Interviewer: The target is a CHY-type domain-containing protein from Hymenobacter montanus: MTCYGTGVNARTQCAHYHSERDIIAIKFKCCDTFYACIQCHNEAVAHAPVVWSKTERQTEAILCGNCHSTLRIADYFAADNACPVCQAAFNPGCANHYPLYFEM

The starting nanobody, numbered sequentially, is: QVQLAETGGGLVQPGGARTLSCAASESILSMLSMGWYRQAPGKPRELVAEIDKNGMTFYGDSLKGRFTISRDNAANTVNLQMNNLAPEDTALYYCNARLLRSGRLRDYWGQGTQVTVSS

Computed backbone of the complex, before any changes:
Amino acid sequence: MTCYGTGVNARTQCAHYHSERDIIAIKFKCCDTFYACIQCHNEAVAHAPVVWSKTERQTEAILCGNCHSTLRIADYFAADNACPVCQAAFNPGCANHYPLYFEM
Amino acid sequence: QVQLAETGGGLVQPGGARTLSCAASESILSMLSMGWYRQAPGKPRELVAEIDKNGMTFYGDSLKGRFTISRDNAANTVNLQMNNLAPEDTALYYCNARLLRSGRLRDYWGQGTQVTVSS
């Protein structure tokens, strides 16, 4: 699974977010491509990002940087800040940024 | 292996109501999510409703607020209340459970229960 971003590493951490728990990449609806964060997306492409609608939460648009499993958006929301496959801790502060990626 | 048993299908008149129930062979508290899908002949299976372990729900595009999913933890069932049924709701309705098994998130499916809305 390929994840794009500025300075991105194998755990999907990028120049903008690289703490131990910054291990989530998001597939962007507008280009069908995983980026480590919205800033990585906006630096790489000229088009505006398009959020996933409330009815699209079945989409496998979340990538865990620890185990590289893809997760449905619904799985990610259900998982209580940990990967439901590998149990790696996710950054709970990402919830403050959900409207940049998902219709709430 | 998780086994799911749907009940409550059958023939319904337009405008009618029906409740589907899904009994699980394992505790529904261990599931990441459970839900209902439907498939009409010649069409792809589509989401009807899903409820996750935190009680959050979401619904497929085409339901127009007529359907409600709920959990009954004591009965170990997930239920779908369907109101104001129309012929386009005619389909085979499947229960789904999603949980971690053998290192992967896996989906388990019931055999389905037929709902037929006469025109």

All structures and binding effects here are computed predictions, not laboratory measurements.

Does F58Y with R98Y enhance predicted binding?

Designer: No, it reduces it sharply, and no reliable pose emerges. In the starting design, our template, binder Phe58 rests against target Arg57 and Ala74, while binder Arg98 forms a salt bridge with target Asp75. Tyrosine cannot supply that positive charge, a plausible cost, though the swaps aren't separated.

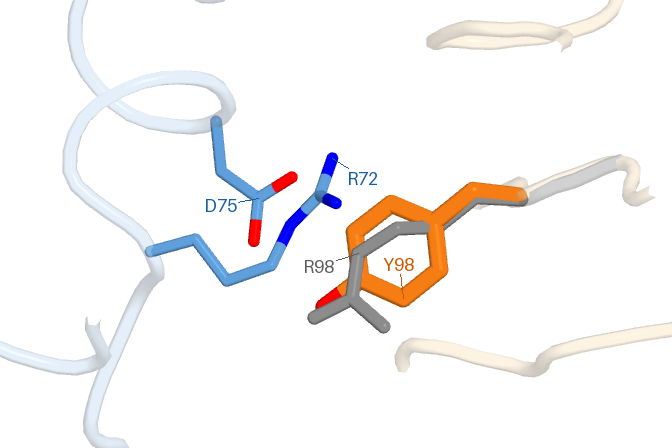
R98Y overlaid on the earlier pose near target Arg72 and Asp75, with the old side chain gray, the new orange and target residues blue. Each close-up shows one of several predicted models, with close polar atoms joined by dashes; the description keeps to bonds found in a majority of the models.

Interviewer: Is L32K with L105V likely to strengthen binding?

Designer: No, it probably weakens it greatly, leaving the pose uncertain. Binder Leu32 in CDR1 contacts target Asp75 and Ala78; Leu105 in CDR3 covers target Asp75, Pro84 and Val85. Lysine may bury a charge, and valine may fall short.

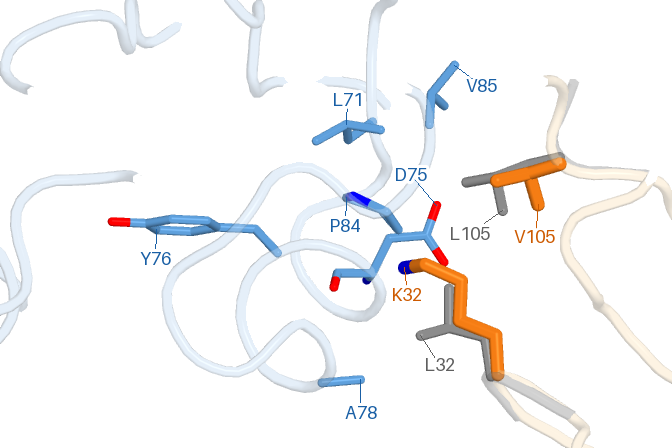
L32K and L105V on the earlier pose, around target Asp75, Ala78, Pro84 and Val85.

Interviewer: Is M56R with G103A a predicted upgrade?

Designer: Yes, an upgrade, and both swaps enter the template. Binder Met56 in CDR2 has no stable contact, whereas arginine lies against target Phe77 and hydrogen-bonds to its backbone. Binder position 103 only grazes target Val85 either way, so arginine seems the likelier contributor.

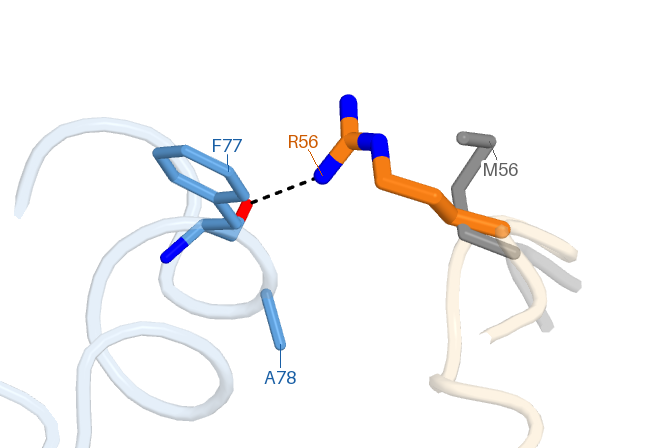
M56R beside target Phe77 and Ala78.

Interviewer: Is E50D with F58Q predicted to bind worse than the template?

Designer: Yes, worse. Shortening binder Glu50 loses its salt bridge with target Arg72, suggesting that reach matters as well as charge. Glutamine at 58 keeps target Arg57 but gives up the ring's contacts with Ala74 and Phe77. Binder Leu32 also loses target Pro84.

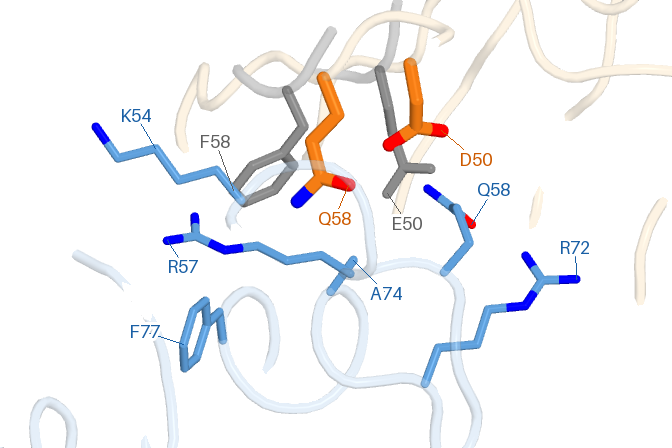
E50D and F58Q near target Arg57, Arg72, Ala74 and Phe77.

Interviewer: Does L32Y with L105R enhance modelled binding?

Designer: No, it falls steeply, with no dependable pose. Both binder leucines sit against target Asp75 and Pro84. Tyrosine may crowd that spot, and arginine, though opposite in charge to Asp75, may suit the nonpolar proline poorly.

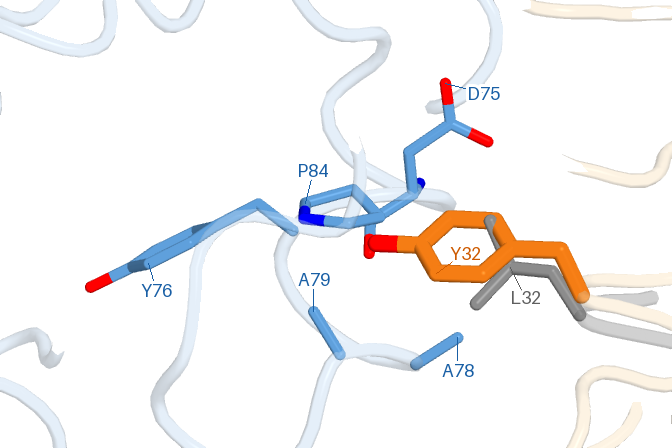
L32Y on the earlier pose, near target Asp75, Ala78 and Pro84.

Interviewer: Is E50W with N54K likely to strengthen binding?

Designer: No, it probably weakens it severely, and the pose is unresolved. Tryptophan cannot form the binder's salt bridge to target Arg72. Lysine replaces binder Asn54, which hydrogen-bonds to target Asp80 and the Ala78 backbone, and may be too long for that geometry.

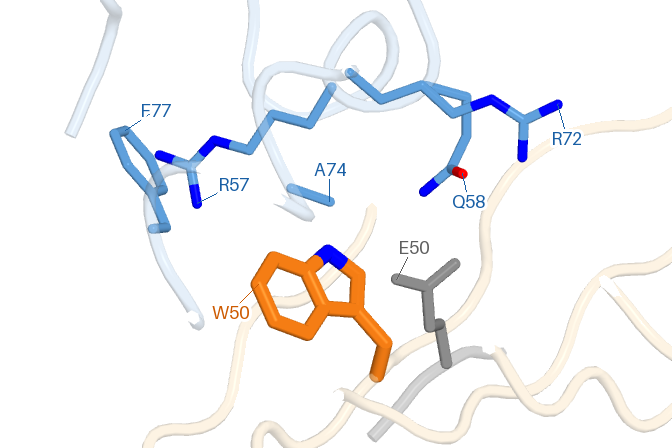
E50W among target Arg57, Gln58 and Arg72.

Interviewer: Is D52S with L100V an upgrade in the predictions?

Designer: No, a downgrade. Binder position 52 still contacts target Ala78, and Val100 settles against target Pro84, which leucine only brushes. However, binder Leu105 loses Pro84, and Asn54 shifts its backbone hydrogen bond from target Ala78 to Phe77. The new contact may simply displace a better one.

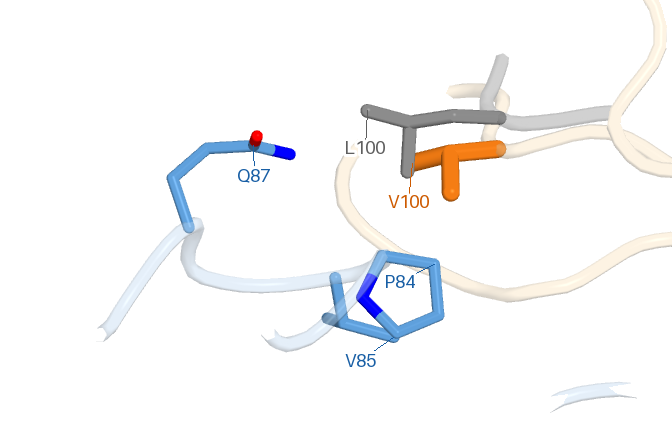
L100V beside target Pro84, Val85 and Gln87.

Interviewer: Is N54L with R98S expected to bind worse than the template?

Designer: Yes, far worse, without a credible pose. Leucine's side chain cannot hydrogen-bond to target Asp80, and serine has neither the charge nor the length to bridge to target Asp75. Either loss could matter.

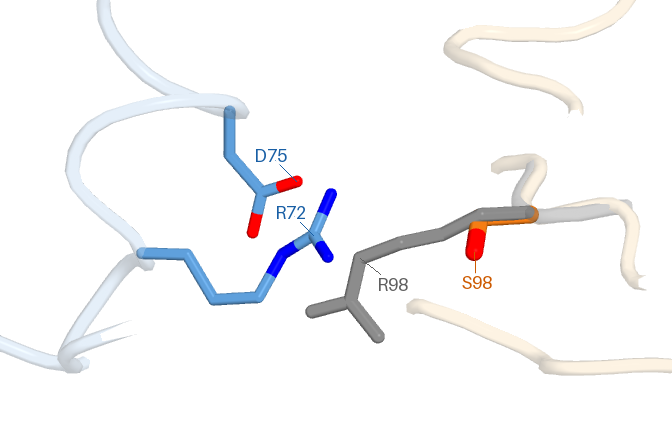
R98S on the earlier pose, near target Arg72 and Asp75.

Interviewer: Does L32F with R98P enhance computed binding?

Designer: No, it drops heavily, and placement is uncertain. Proline removes the salt bridge to target Asp75 and may distort CDR3. Phenylalanine keeps binder position 32 hydrophobic but may fit poorly against target Ala78 and Pro84.

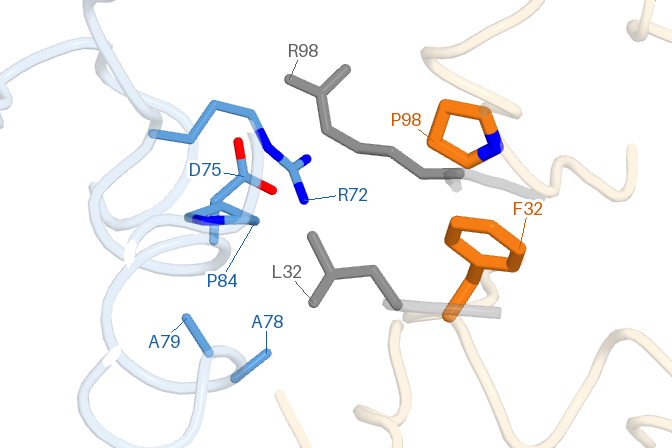
L32F and R98P on the earlier pose, near target Arg72, Asp75, Ala78 and Pro84.

Interviewer: Is Y59W with L105R likely to strengthen binding?

Designer: No, it probably weakens it greatly; no trustworthy pose appears. Binder Tyr59 only skims target Thr55. Both designs carrying L105R fare badly, which casts suspicion on placing a charge against target Pro84 and Val85.

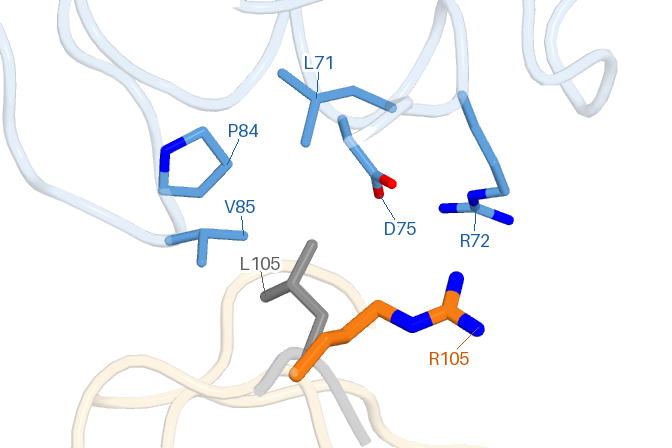
L105R on the earlier pose, near target Asp75, Pro84 and Val85.

Interviewer: Is S33N with R98I a predicted upgrade?

Designer: No, a large downgrade, and the binder docks differently. Its Ile98 meets the target's Ile38 and Leu100 instead of Arg72 and Asp75. Binder position 33 goes from brushing target Arg72 to brushing target Leu100. Perhaps the lost salt bridge helps fix the original orientation.

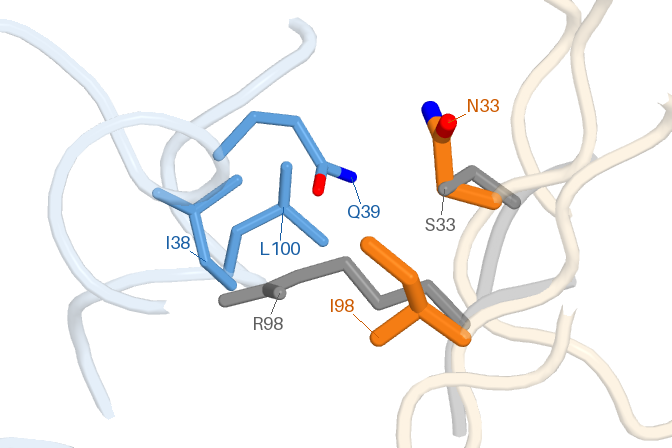
R98I and S33N, with the old binder overlaid on the new pose, near target Ile38, Gln39 and Leu100.

Interviewer: Is L100P with L105Q predicted to bind worse than the template?

Designer: Yes, much worse, with no convincing pose. Binder Leu100 has little target contact, but proline could reshape CDR3. Glutamine puts a polar amide where binder Leu105 covers nonpolar target Pro84 and Val85.

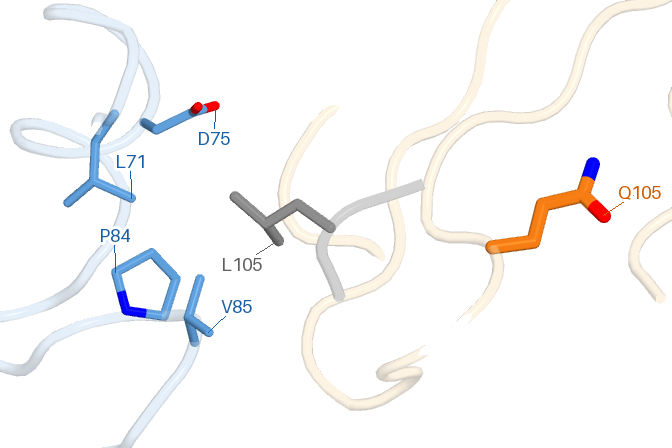
L105Q on the earlier pose, near target Asp75, Pro84 and Val85.

Interviewer: Does S33L with F58Y enhance predicted binding?

Designer: Yes, it does, and both swaps join the template. Binder Ser33 hardly reaches target Arg72, whereas leucine nestles against Ala74 and Ala78, small nonpolar residues on a target helix. Tyr58 keeps only target Arg57. Binder Glu50 gains a salt bridge to Arg57, and binder Leu100 gains target Val85. These apparently outweigh lost contacts from binder Leu47, Asn54 and Asp61 to target Gln58, Ala78 and Thr55, respectively. Neither swap earns sole credit, but tolerance of F58Y points to R98Y as the first design's problem.

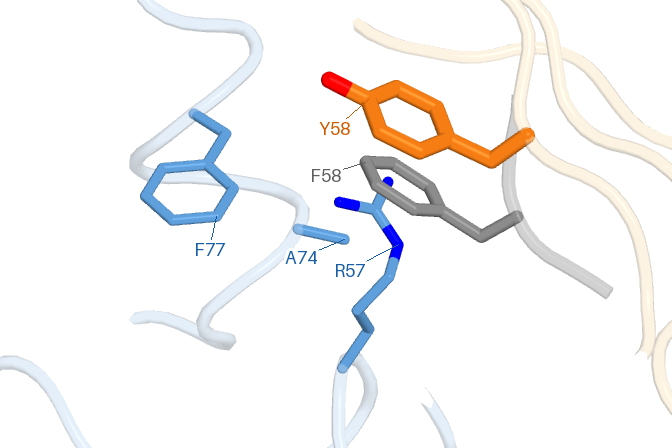
F58Y near target Arg57, Ala74 and Phe77.

Interviewer: Is R56V with R98G likely to strengthen binding?

Designer: No, it probably weakens it drastically, and the pose is in doubt. Valine's side chain cannot hydrogen-bond to the target's Phe77 backbone, and glycine leaves nothing to pair with target Asp75.

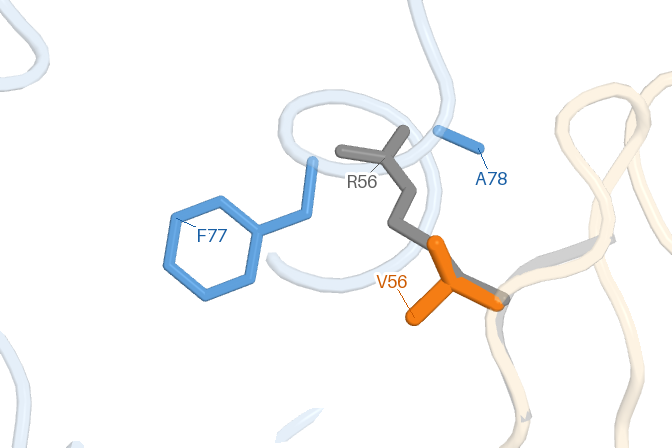
R56V on the earlier pose, beside target Phe77 and Ala78.

Interviewer: Is L32K with L105Y an expected upgrade?

Designer: No, a steep downgrade, lacking a reliable pose. Binder Leu32 now contacts target Asp75, Ala78, Ala79 and Pro84, a mostly nonpolar setting that may reject lysine. Tyrosine may be too bulky against target Pro84 and Val85.

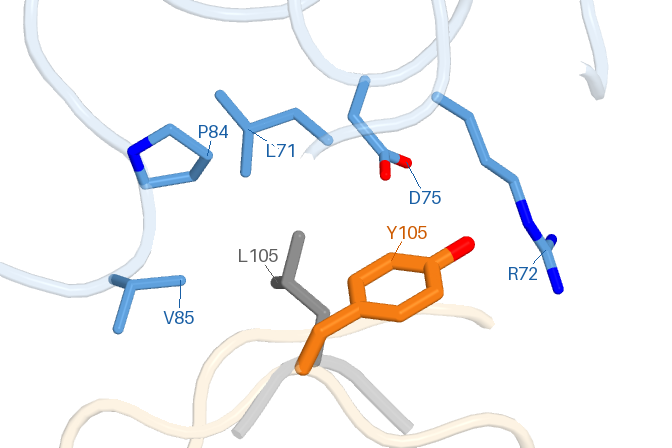
L105Y on the earlier pose, near target Asp75, Pro84 and Val85.

Interviewer: Is L33F with N54S modelled to bind worse than the template?

Designer: Yes, far worse. The swapped residues' contacts don't explain it: Phe33 still meets target Ala74 and Ala78, and Ser54 still hydrogen-bonds to target Asp80. Elsewhere, binder Leu32 loses target Pro84, Glu50 its bridge to target Arg57, and Arg56 its bond to target Phe77. The larger ring may nudge the binder out of position.

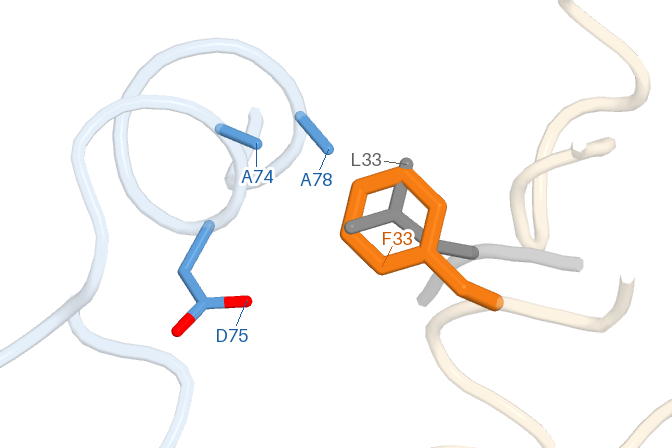
L33F against target Ala74, Asp75 and Ala78.

Interviewer: Does K53R with A103G enhance predicted binding?

Designer: No, it is about unchanged, so the template stays. Binder position 53 remains at the fringe of target Ala78, and 103 at the fringe of target Val85. Restoring glycine at little apparent cost supports M56R as the source of the earlier gain.

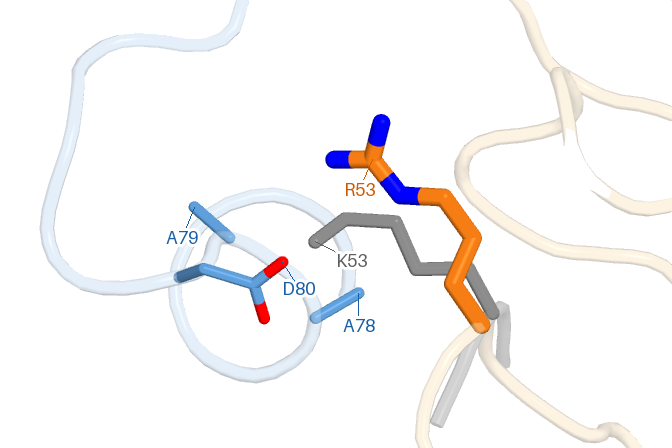
K53R near target Ala78, Ala79 and Asp80.

Interviewer: Which design is best overall?

Designer: The one carrying S33L, M56R, F58Y and G103A, predicted to bind far better than the start, with a confidently modelled interface: QVQLAETGGGLVQPGGARTLSCAASESILSMLLMGWYRQAPGKPRELVAEIDKNGRTYYGDSLKGRFTISRDNAANTVNLQMNNLAPEDTALYYCNARLLRSARLRDYWGQGTQVTVSS

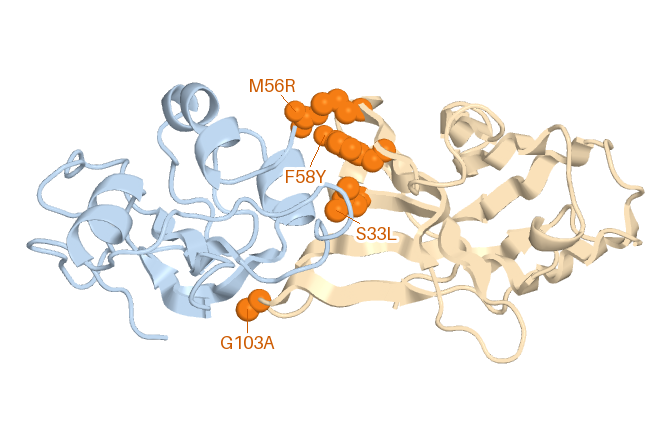
The final complex, target pale blue and binder pale orange, with changed side chains as orange spheres.

Interviewer: What does this target want from a binder?

Designer: The predictions favor leucines at binder positions 32, 33 and 105, covering the target's Ala74 to Ala78 stretch, Pro84 and Val85. They favor Arg98 paired with target Asp75, despite target Arg72 nearby; binder Asp107 bridges to that arginine and may offset the repulsion.

In CDR2, they favor Glu50 reaching target Arg57 and Gln58, Asn54 bonding to Asp80, Arg56 bonding to the Phe77 backbone, and an aromatic residue at 58 against Arg57. Binder framework Tyr37 adds a hydrogen bond to target Gln58, while binder positions 53 and 103 seem to tolerate conservative swaps.

They disfavor replacing Arg98, shortening Glu50, or exchanging those three leucines for charged, polar or aromatic residues. Because every swap comes paired with another, these preferences remain inferences.